# Editing a nanobody against a DUF2314 domain protein

The surface covered here is a mixed one: greasy side chains from strands and helices, crossed by loops that offer polar groups and exposed backbone, with a few charged residues around them. It belongs to a DUF2314 domain-containing protein from Bacteroidota, and the sequence shown may be only one domain of it. The binder is a nanobody, a single antibody domain that reaches its target mainly through three loops, CDR1 to CDR3. All structures and binding effects described here were computed, not measured in a laboratory.

Target sequence: MKYILSILSFILTLSCNTKKIERENEPDIYNVESSDIEMNEAIKKAQKTLDSFEIAIQNNSRVFKFFGLKKRFEENGNIEHIWIGNIINSNGKFYGIVDNLPEKITNVKLGDTVEINKNEISDWMYVKNSKLHGGYTIRLLVKRMSESERQDFEKNSDIKL

Starting nanobody sequence: DVQLVESGGGLVHPGGSLRLSCAASGRTSSIRAVGWFRQAPGKDREFVAAIYWSVDFTYYADSVQGRFTISRDNDKNSVYLQMNSLKPEDTAVYYCAAKLLNLPFTAEESYAYWGRGTQVTVSS

Residues are numbered straight along each chain, not by an antibody scheme. On the target, F66 and W83 sit in strands, L141 and F153 in helices, and D99, N100, L101 and L110 in loops. In each round, edits were made to the best design so far, called the baseline. The first baseline was the starting nanobody, whose modelled position on the target was too uncertain to assign most contacts.

## Y59R

This edit replaced the binder's Y59, in CDR2, with arginine, and was computed to be neutral. The baseline stayed as it was. An aromatic ring gave way to a long, positively charged chain, but neither version was placed reliably enough to say what the residue touched. The contacts therefore offer no explanation.

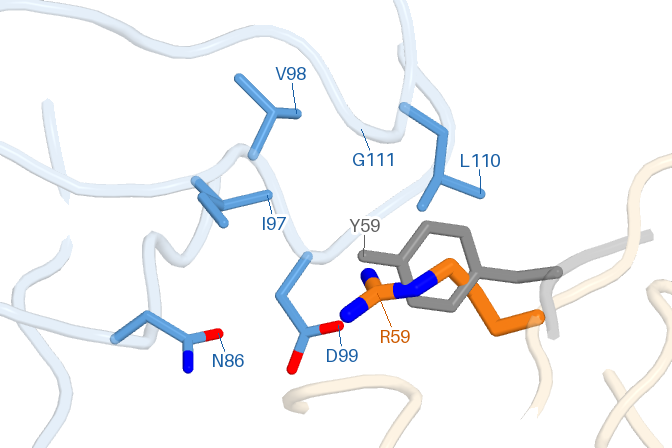
Close-up of the binder edit Y59R, with the old side chain in gray, the new one in orange and target residues including V98, D99, L110 and G111 in blue. The close-ups each come from a single predicted structure, whose polar contacts are dashed; only those that persist from model to model count as bonds in the text.

## Y59W/N102W

Two edits came together: Y59W in CDR2 and N102W in CDR3. The pair was predicted to destabilize the complex, so the baseline was kept. Both put a large, flat indole on the binder, at 102 in place of a small polar side chain. That added bulk may have been hard to accommodate, but the poses were uncertain and the round cannot say which tryptophan mattered.

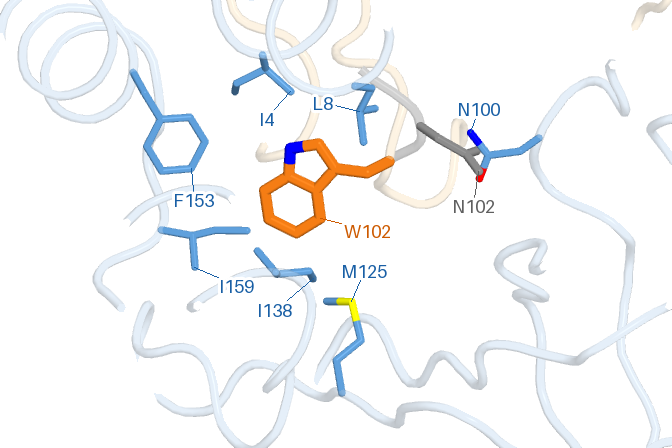
Close-up of the binder edit N102W, with the old binder laid onto the new pose and target residues including N100, M125, I138 and F153 drawn.

## L103H

In CDR3, L103 became histidine. The edit was computed to be unfavorable and was not carried forward. Leucine is purely greasy, while histidine is polar and can carry charge, so a loss of hydrophobic character is a possible reason. No dependable contacts were modelled for either residue, which leaves that as a guess.

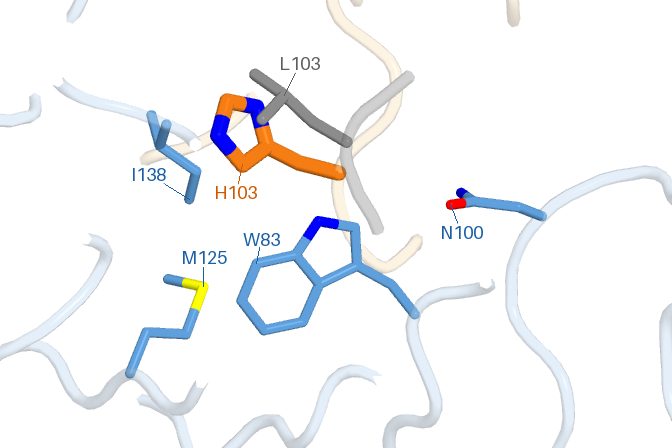
Close-up of the binder edit L103H, with target residues W83, N100, M125 and I138 drawn.

## F105V

Here F105, also in CDR3, was cut down to valine. Predicted affinity increased by a large margin, and the edited design became the new baseline. F105 had no reliable modelled contacts. V105 was placed against the target's D99 and L110, with its backbone hydrogen bonding to D99, including a backbone-to-backbone bond. The smaller side chain may have let the loop settle closer to the target, though the uncertain earlier pose prevents a true before-and-after comparison.

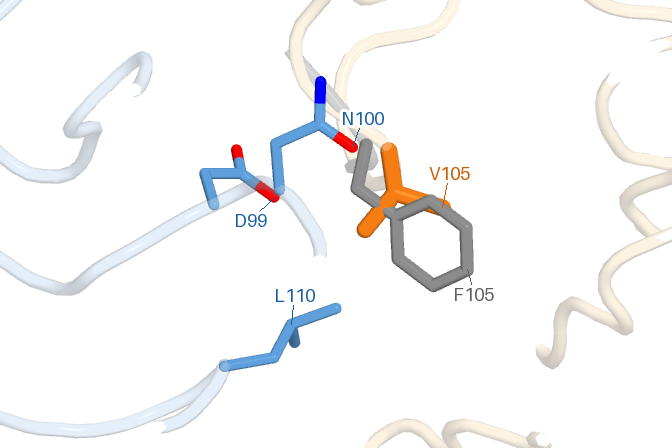
Close-up of the binder edit F105V, with target residues D99, N100 and L110 drawn.

## S30E

This edit put glutamate in place of S30 in CDR1. It was predicted to destabilize the complex severely, and the baseline stood. S30 had been only a marginal neighbor of the target's E149. Glutamate brings a negative charge towards a residue that is already negative, so repulsion is a plausible cause. The new side chain was not confidently placed, however, so the clash of charges is inferred, not seen.

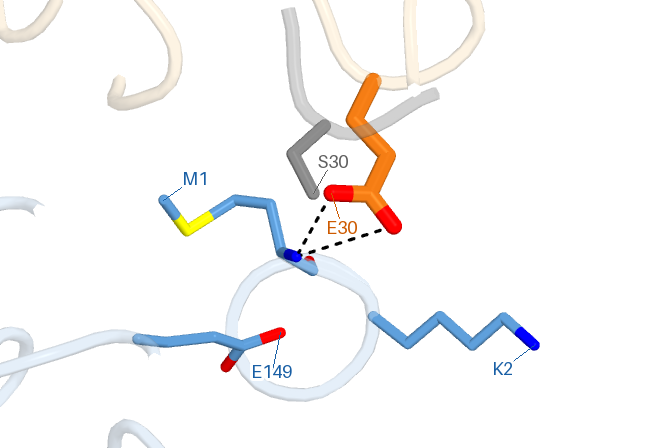
Close-up of the binder edit S30E, with target residues M1, K2 and E149 drawn.

## L100S/L101F

Two neighboring CDR3 leucines changed at once, L100 to serine and L101 to phenylalanine. Together they were computed to be unfavorable, and the baseline was retained. L100 had rested against the target's M145, a contact that S100 did not keep. L101 had touched both L141 and M145, whereas F101 kept only M145. Away from the edits, the salt bridge between the binder's R45 and the target's D158 also disappeared. Less greasy contact is a reasonable explanation, but the two edits cannot be judged separately.

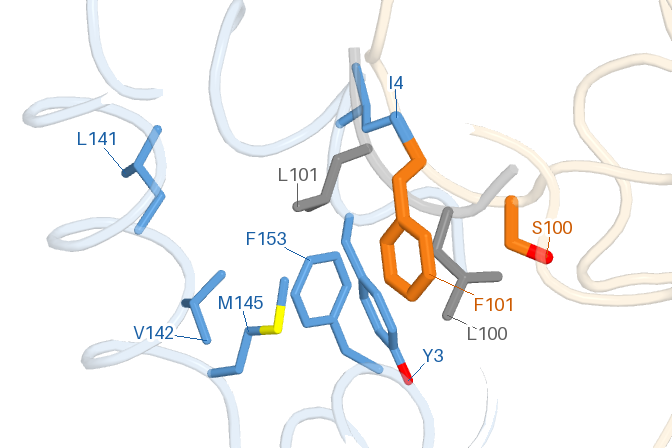
Close-up of the binder edits L100S and L101F, with target residues including L141, V142, M145 and F153 drawn.

## Y52W

Y52, in CDR2, was swapped for tryptophan, with little predicted effect on affinity. The baseline did not change. The tyrosine side chain had hydrogen bonded to the backbone of the target's L101 while lying against L101 and L110. W52 lost that bond but still covered both leucines. The larger aromatic surface may have made up for the missing bond.

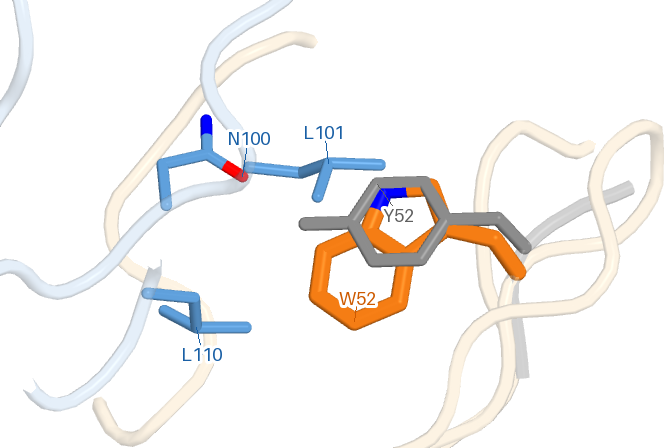
Close-up of the binder edit Y52W, with target residues N100, L101 and L110 drawn.

## Y113N

Near the end of CDR3, Y113 became asparagine. The edit was computed to be favorable and entered the baseline. Y113 had hydrogen bonded to the target's D152 and touched D152 and N156. N113 kept the bond to D152, stayed against N156 and added a backbone-to-backbone hydrogen bond with it. Nearby, the binder's L101 moved from the target's L141 to F153. Asparagine is smaller yet still polar, which may have eased the fit, but several contacts shifted together and the cause is not certain.

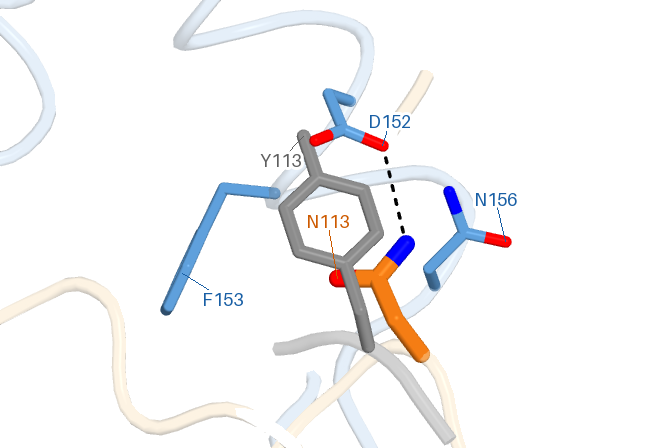
Close-up of the binder edit Y113N, with target residues D152, F153 and N156 drawn.

## L101T

This edit exchanged L101 in CDR3 for threonine, and predicted affinity decreased sharply. The baseline was left alone. L101 had sat against the target's M145 and F153, and T101 held on only to M145. The binder's N113 also lost its hydrogen bond to D152. A new salt bridge between the binder's D44 and the target's K65 did not rescue the design. Threonine is smaller and more polar than leucine, so it probably filled this greasy spot less well.

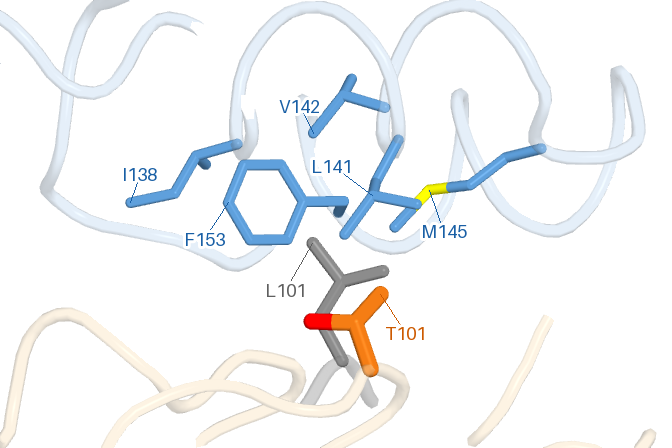
Close-up of the binder edit L101T, with target residues including L141, M145 and F153 drawn.

## N102G

N102 in CDR3 was reduced to glycine. This was predicted to destabilize the complex by a wide margin, and the baseline was kept. The side chain of N102 had hydrogen bonded to the target's N100. Glycine has no side chain to replace that bond, although its backbone formed one to W83. The binder also shifted on the target, and two contacts were lost: Y52 with the backbone of L101, and L101 with M145. Loss of the asparagine side chain is the simplest explanation, but the shift blurs it.

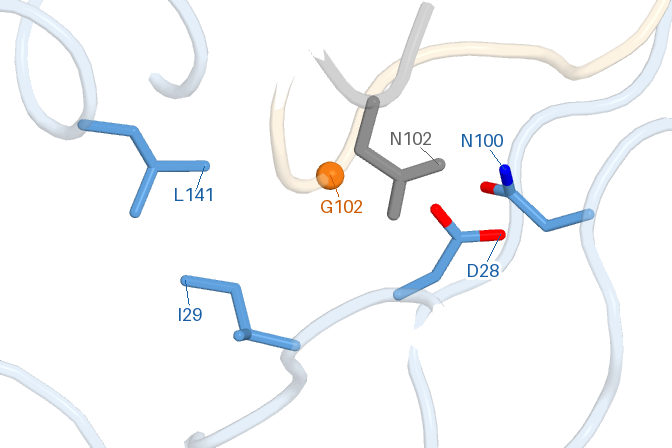
Close-up of the binder edit N102G, with target residues D28, I29, N100 and L141 drawn.

## E109I

In CDR3, the charged E109 became isoleucine. The edit was predicted to stabilize the complex and became part of the baseline. E109 had lain against the target's V127 and I159. I109 kept I159 and met M125 and L132 in place of V127. A greasy side chain suits such neighbors better than a charged one, which likely explains the gain. It came even though Y52 lost its hydrogen bond to the backbone of L101 and V105 no longer lay against D99.

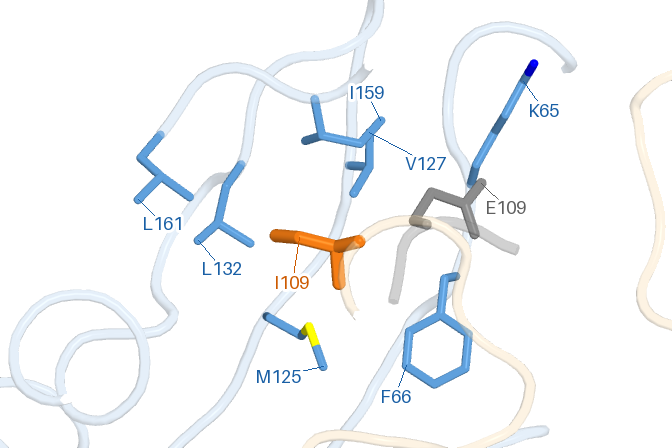
Close-up of the binder edit E109I, with target residues including M125, V127, L132 and I159 drawn.

## N113G

The asparagine at 113 was now trimmed to glycine, and the change was computed to be neutral. The baseline stayed put. N113 had paired backbone to backbone with the target's N156 and rested against it, while G113 made no lasting contact with the target. Elsewhere, V105 returned to D99 as P104 left M125. Contacts at 113 therefore seem to have contributed little in this setting.

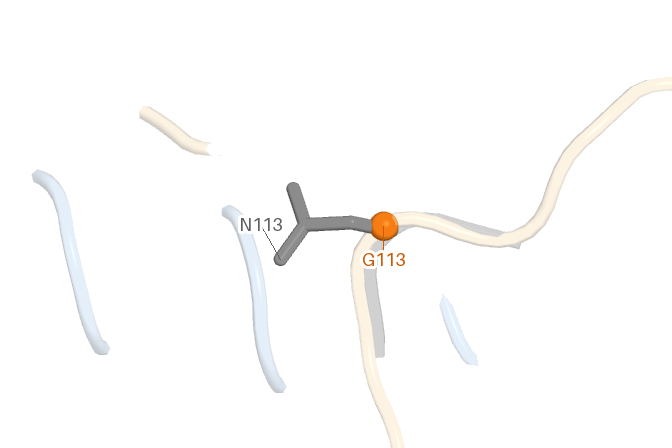
Close-up of the binder edit N113G, with the old binder laid onto the new pose and no target residue close enough to be drawn.

## V105T

V105 in CDR3 was changed to threonine, a side chain of similar size but with a hydroxyl group. Predicted affinity was essentially unchanged, and the baseline remained. Both residues bonded to D99 through their backbone and lay against L110. T105 added a side-chain hydrogen bond to the backbone of D99. That extra bond brought no predicted benefit, perhaps because burying a polar group has its own cost.

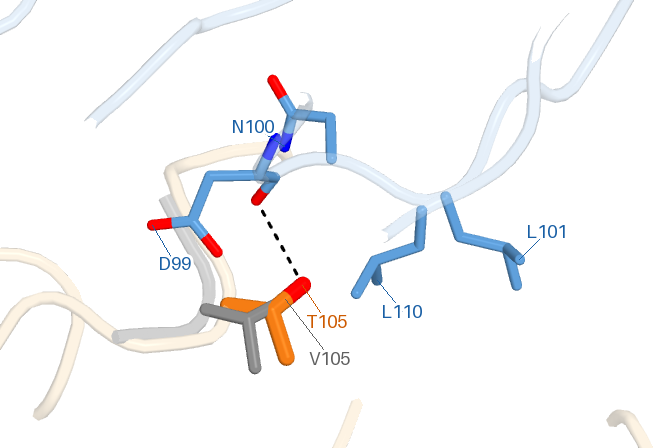
Close-up of the binder edit V105T, with target residues D99, N100, L101 and L110 drawn.

## V55P/F57Y

Two CDR2 edits were made together: V55 to proline and F57 to tyrosine. The pair was computed to be favorable and was taken into the baseline. V55 had only grazed the target's L101, while P55 rested firmly against it. Y57 covered the same L101 and L110 as F57 had. Beyond the edits, the binder's Y52 and K99 both gained hydrogen bonds to N100. The closer contact at 55 may have helped, but the round does not separate the two edits.

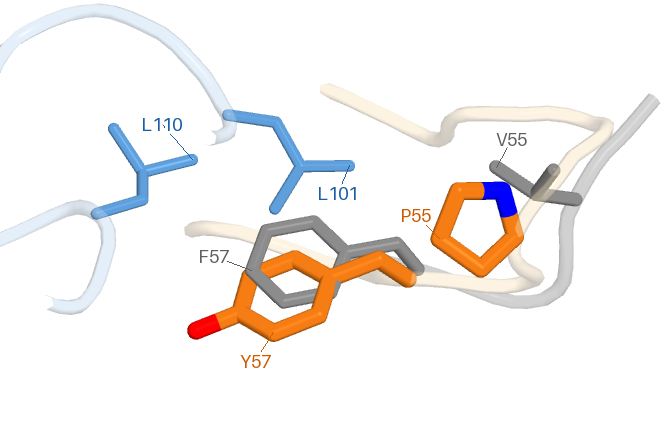
Close-up of the binder edits V55P and F57Y, with target residues L101 and L110 drawn.

## P104F/N113Y

In CDR3, P104 became phenylalanine and N113 became tyrosine. The combination was predicted to leave affinity about where it was, so the baseline held. P104 had touched the target's F66, W83 and D99; F104 kept W83 and D99 but exchanged F66 for G68 and M125. Y113 bonded to D152, which N113 had hardly reached. Against this, Y52 lost its bond to N100 and V105 its contact with D99. Gains and losses may have cancelled, and either edit could be hiding the effect of the other.

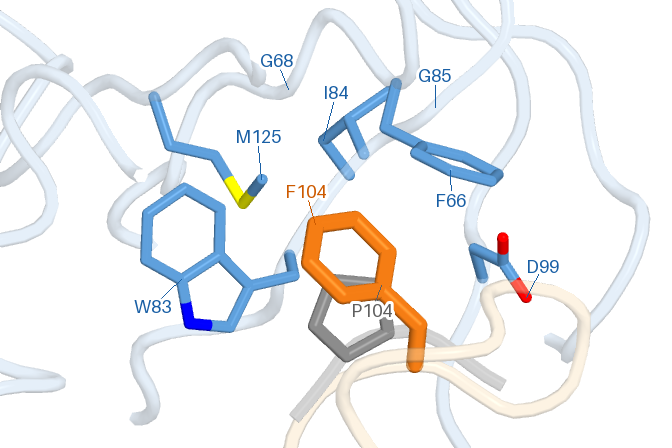
Close-up of the binder edit P104F, with target residues including F66, G68, W83, D99 and M125 drawn.

## Y57W

Y57 in CDR2 was enlarged to tryptophan. The edit was computed to be unfavorable and was not adopted. Both side chains lay against the target's L101 and L110, so the listed contacts do not explain the result. The greater bulk of tryptophan may have fitted less comfortably, but that is only an inference.

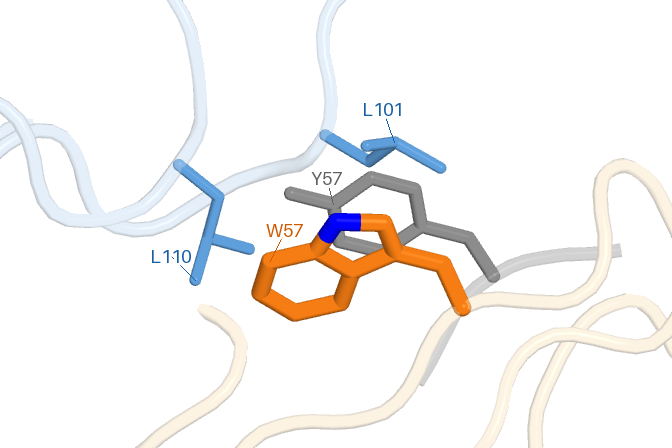
Close-up of the binder edit Y57W, with target residues L101 and L110 drawn.

## The best design

The best design overall carried F105V, Y113N, E109I and V55P/F57Y. Its predicted affinity was far higher than that of the starting nanobody, and its modelled interface was confident.

Final nanobody sequence: DVQLVESGGGLVHPGGSLRLSCAASGRTSSIRAVGWFRQAPGKDREFVAAIYWSPDYTYYADSVQGRFTISRDNDKNSVYLQMNSLKPEDTAVYYCAAKLLNLPVTAEISYANWGRGTQVTVSS

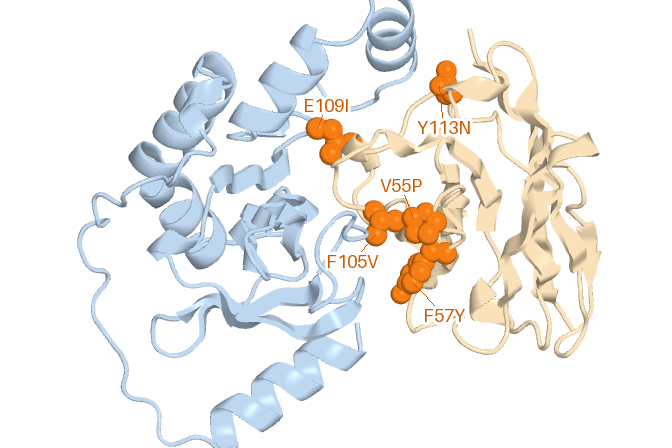
The whole final complex, with the target in pale blue, the binder in pale orange and the side chains that differ from the start as orange spheres.

## What this target wants from a binder

The predictions favor a CDR3 that is mostly greasy where it meets the target. Leucine suited position 101, and threonine there was strongly disfavored. L103 lay against I138 in the final model, and histidine was disfavored. Isoleucine at 109 suited the pocket edge near L132 and I159 better than glutamate did.

At 105, a compact side chain was favored over phenylalanine. Valine and threonine did about equally well, both with backbone hydrogen bonds to D99. Asparagine was favored over glycine at 102, while tryptophan there was tested only alongside another edit. Position 113 looked forgiving: asparagine improved on tyrosine, yet glycine matched asparagine.

In CDR2, the predictions favor aromatic side chains at 52 and 57 to cover L101 and L110, but tryptophan was tolerated only at 52. Proline at 55 came with a gain shared with F57Y, so its own value is unproven.

At the edges, charge should complement the target: the final model paired the binder's D44 with K65 and its R45 with D158. A negative charge at 30, near E149, is best avoided. An added hydrogen bond is not automatically a gain, as V105T showed; fit and greasy contact appeared to matter at least as much.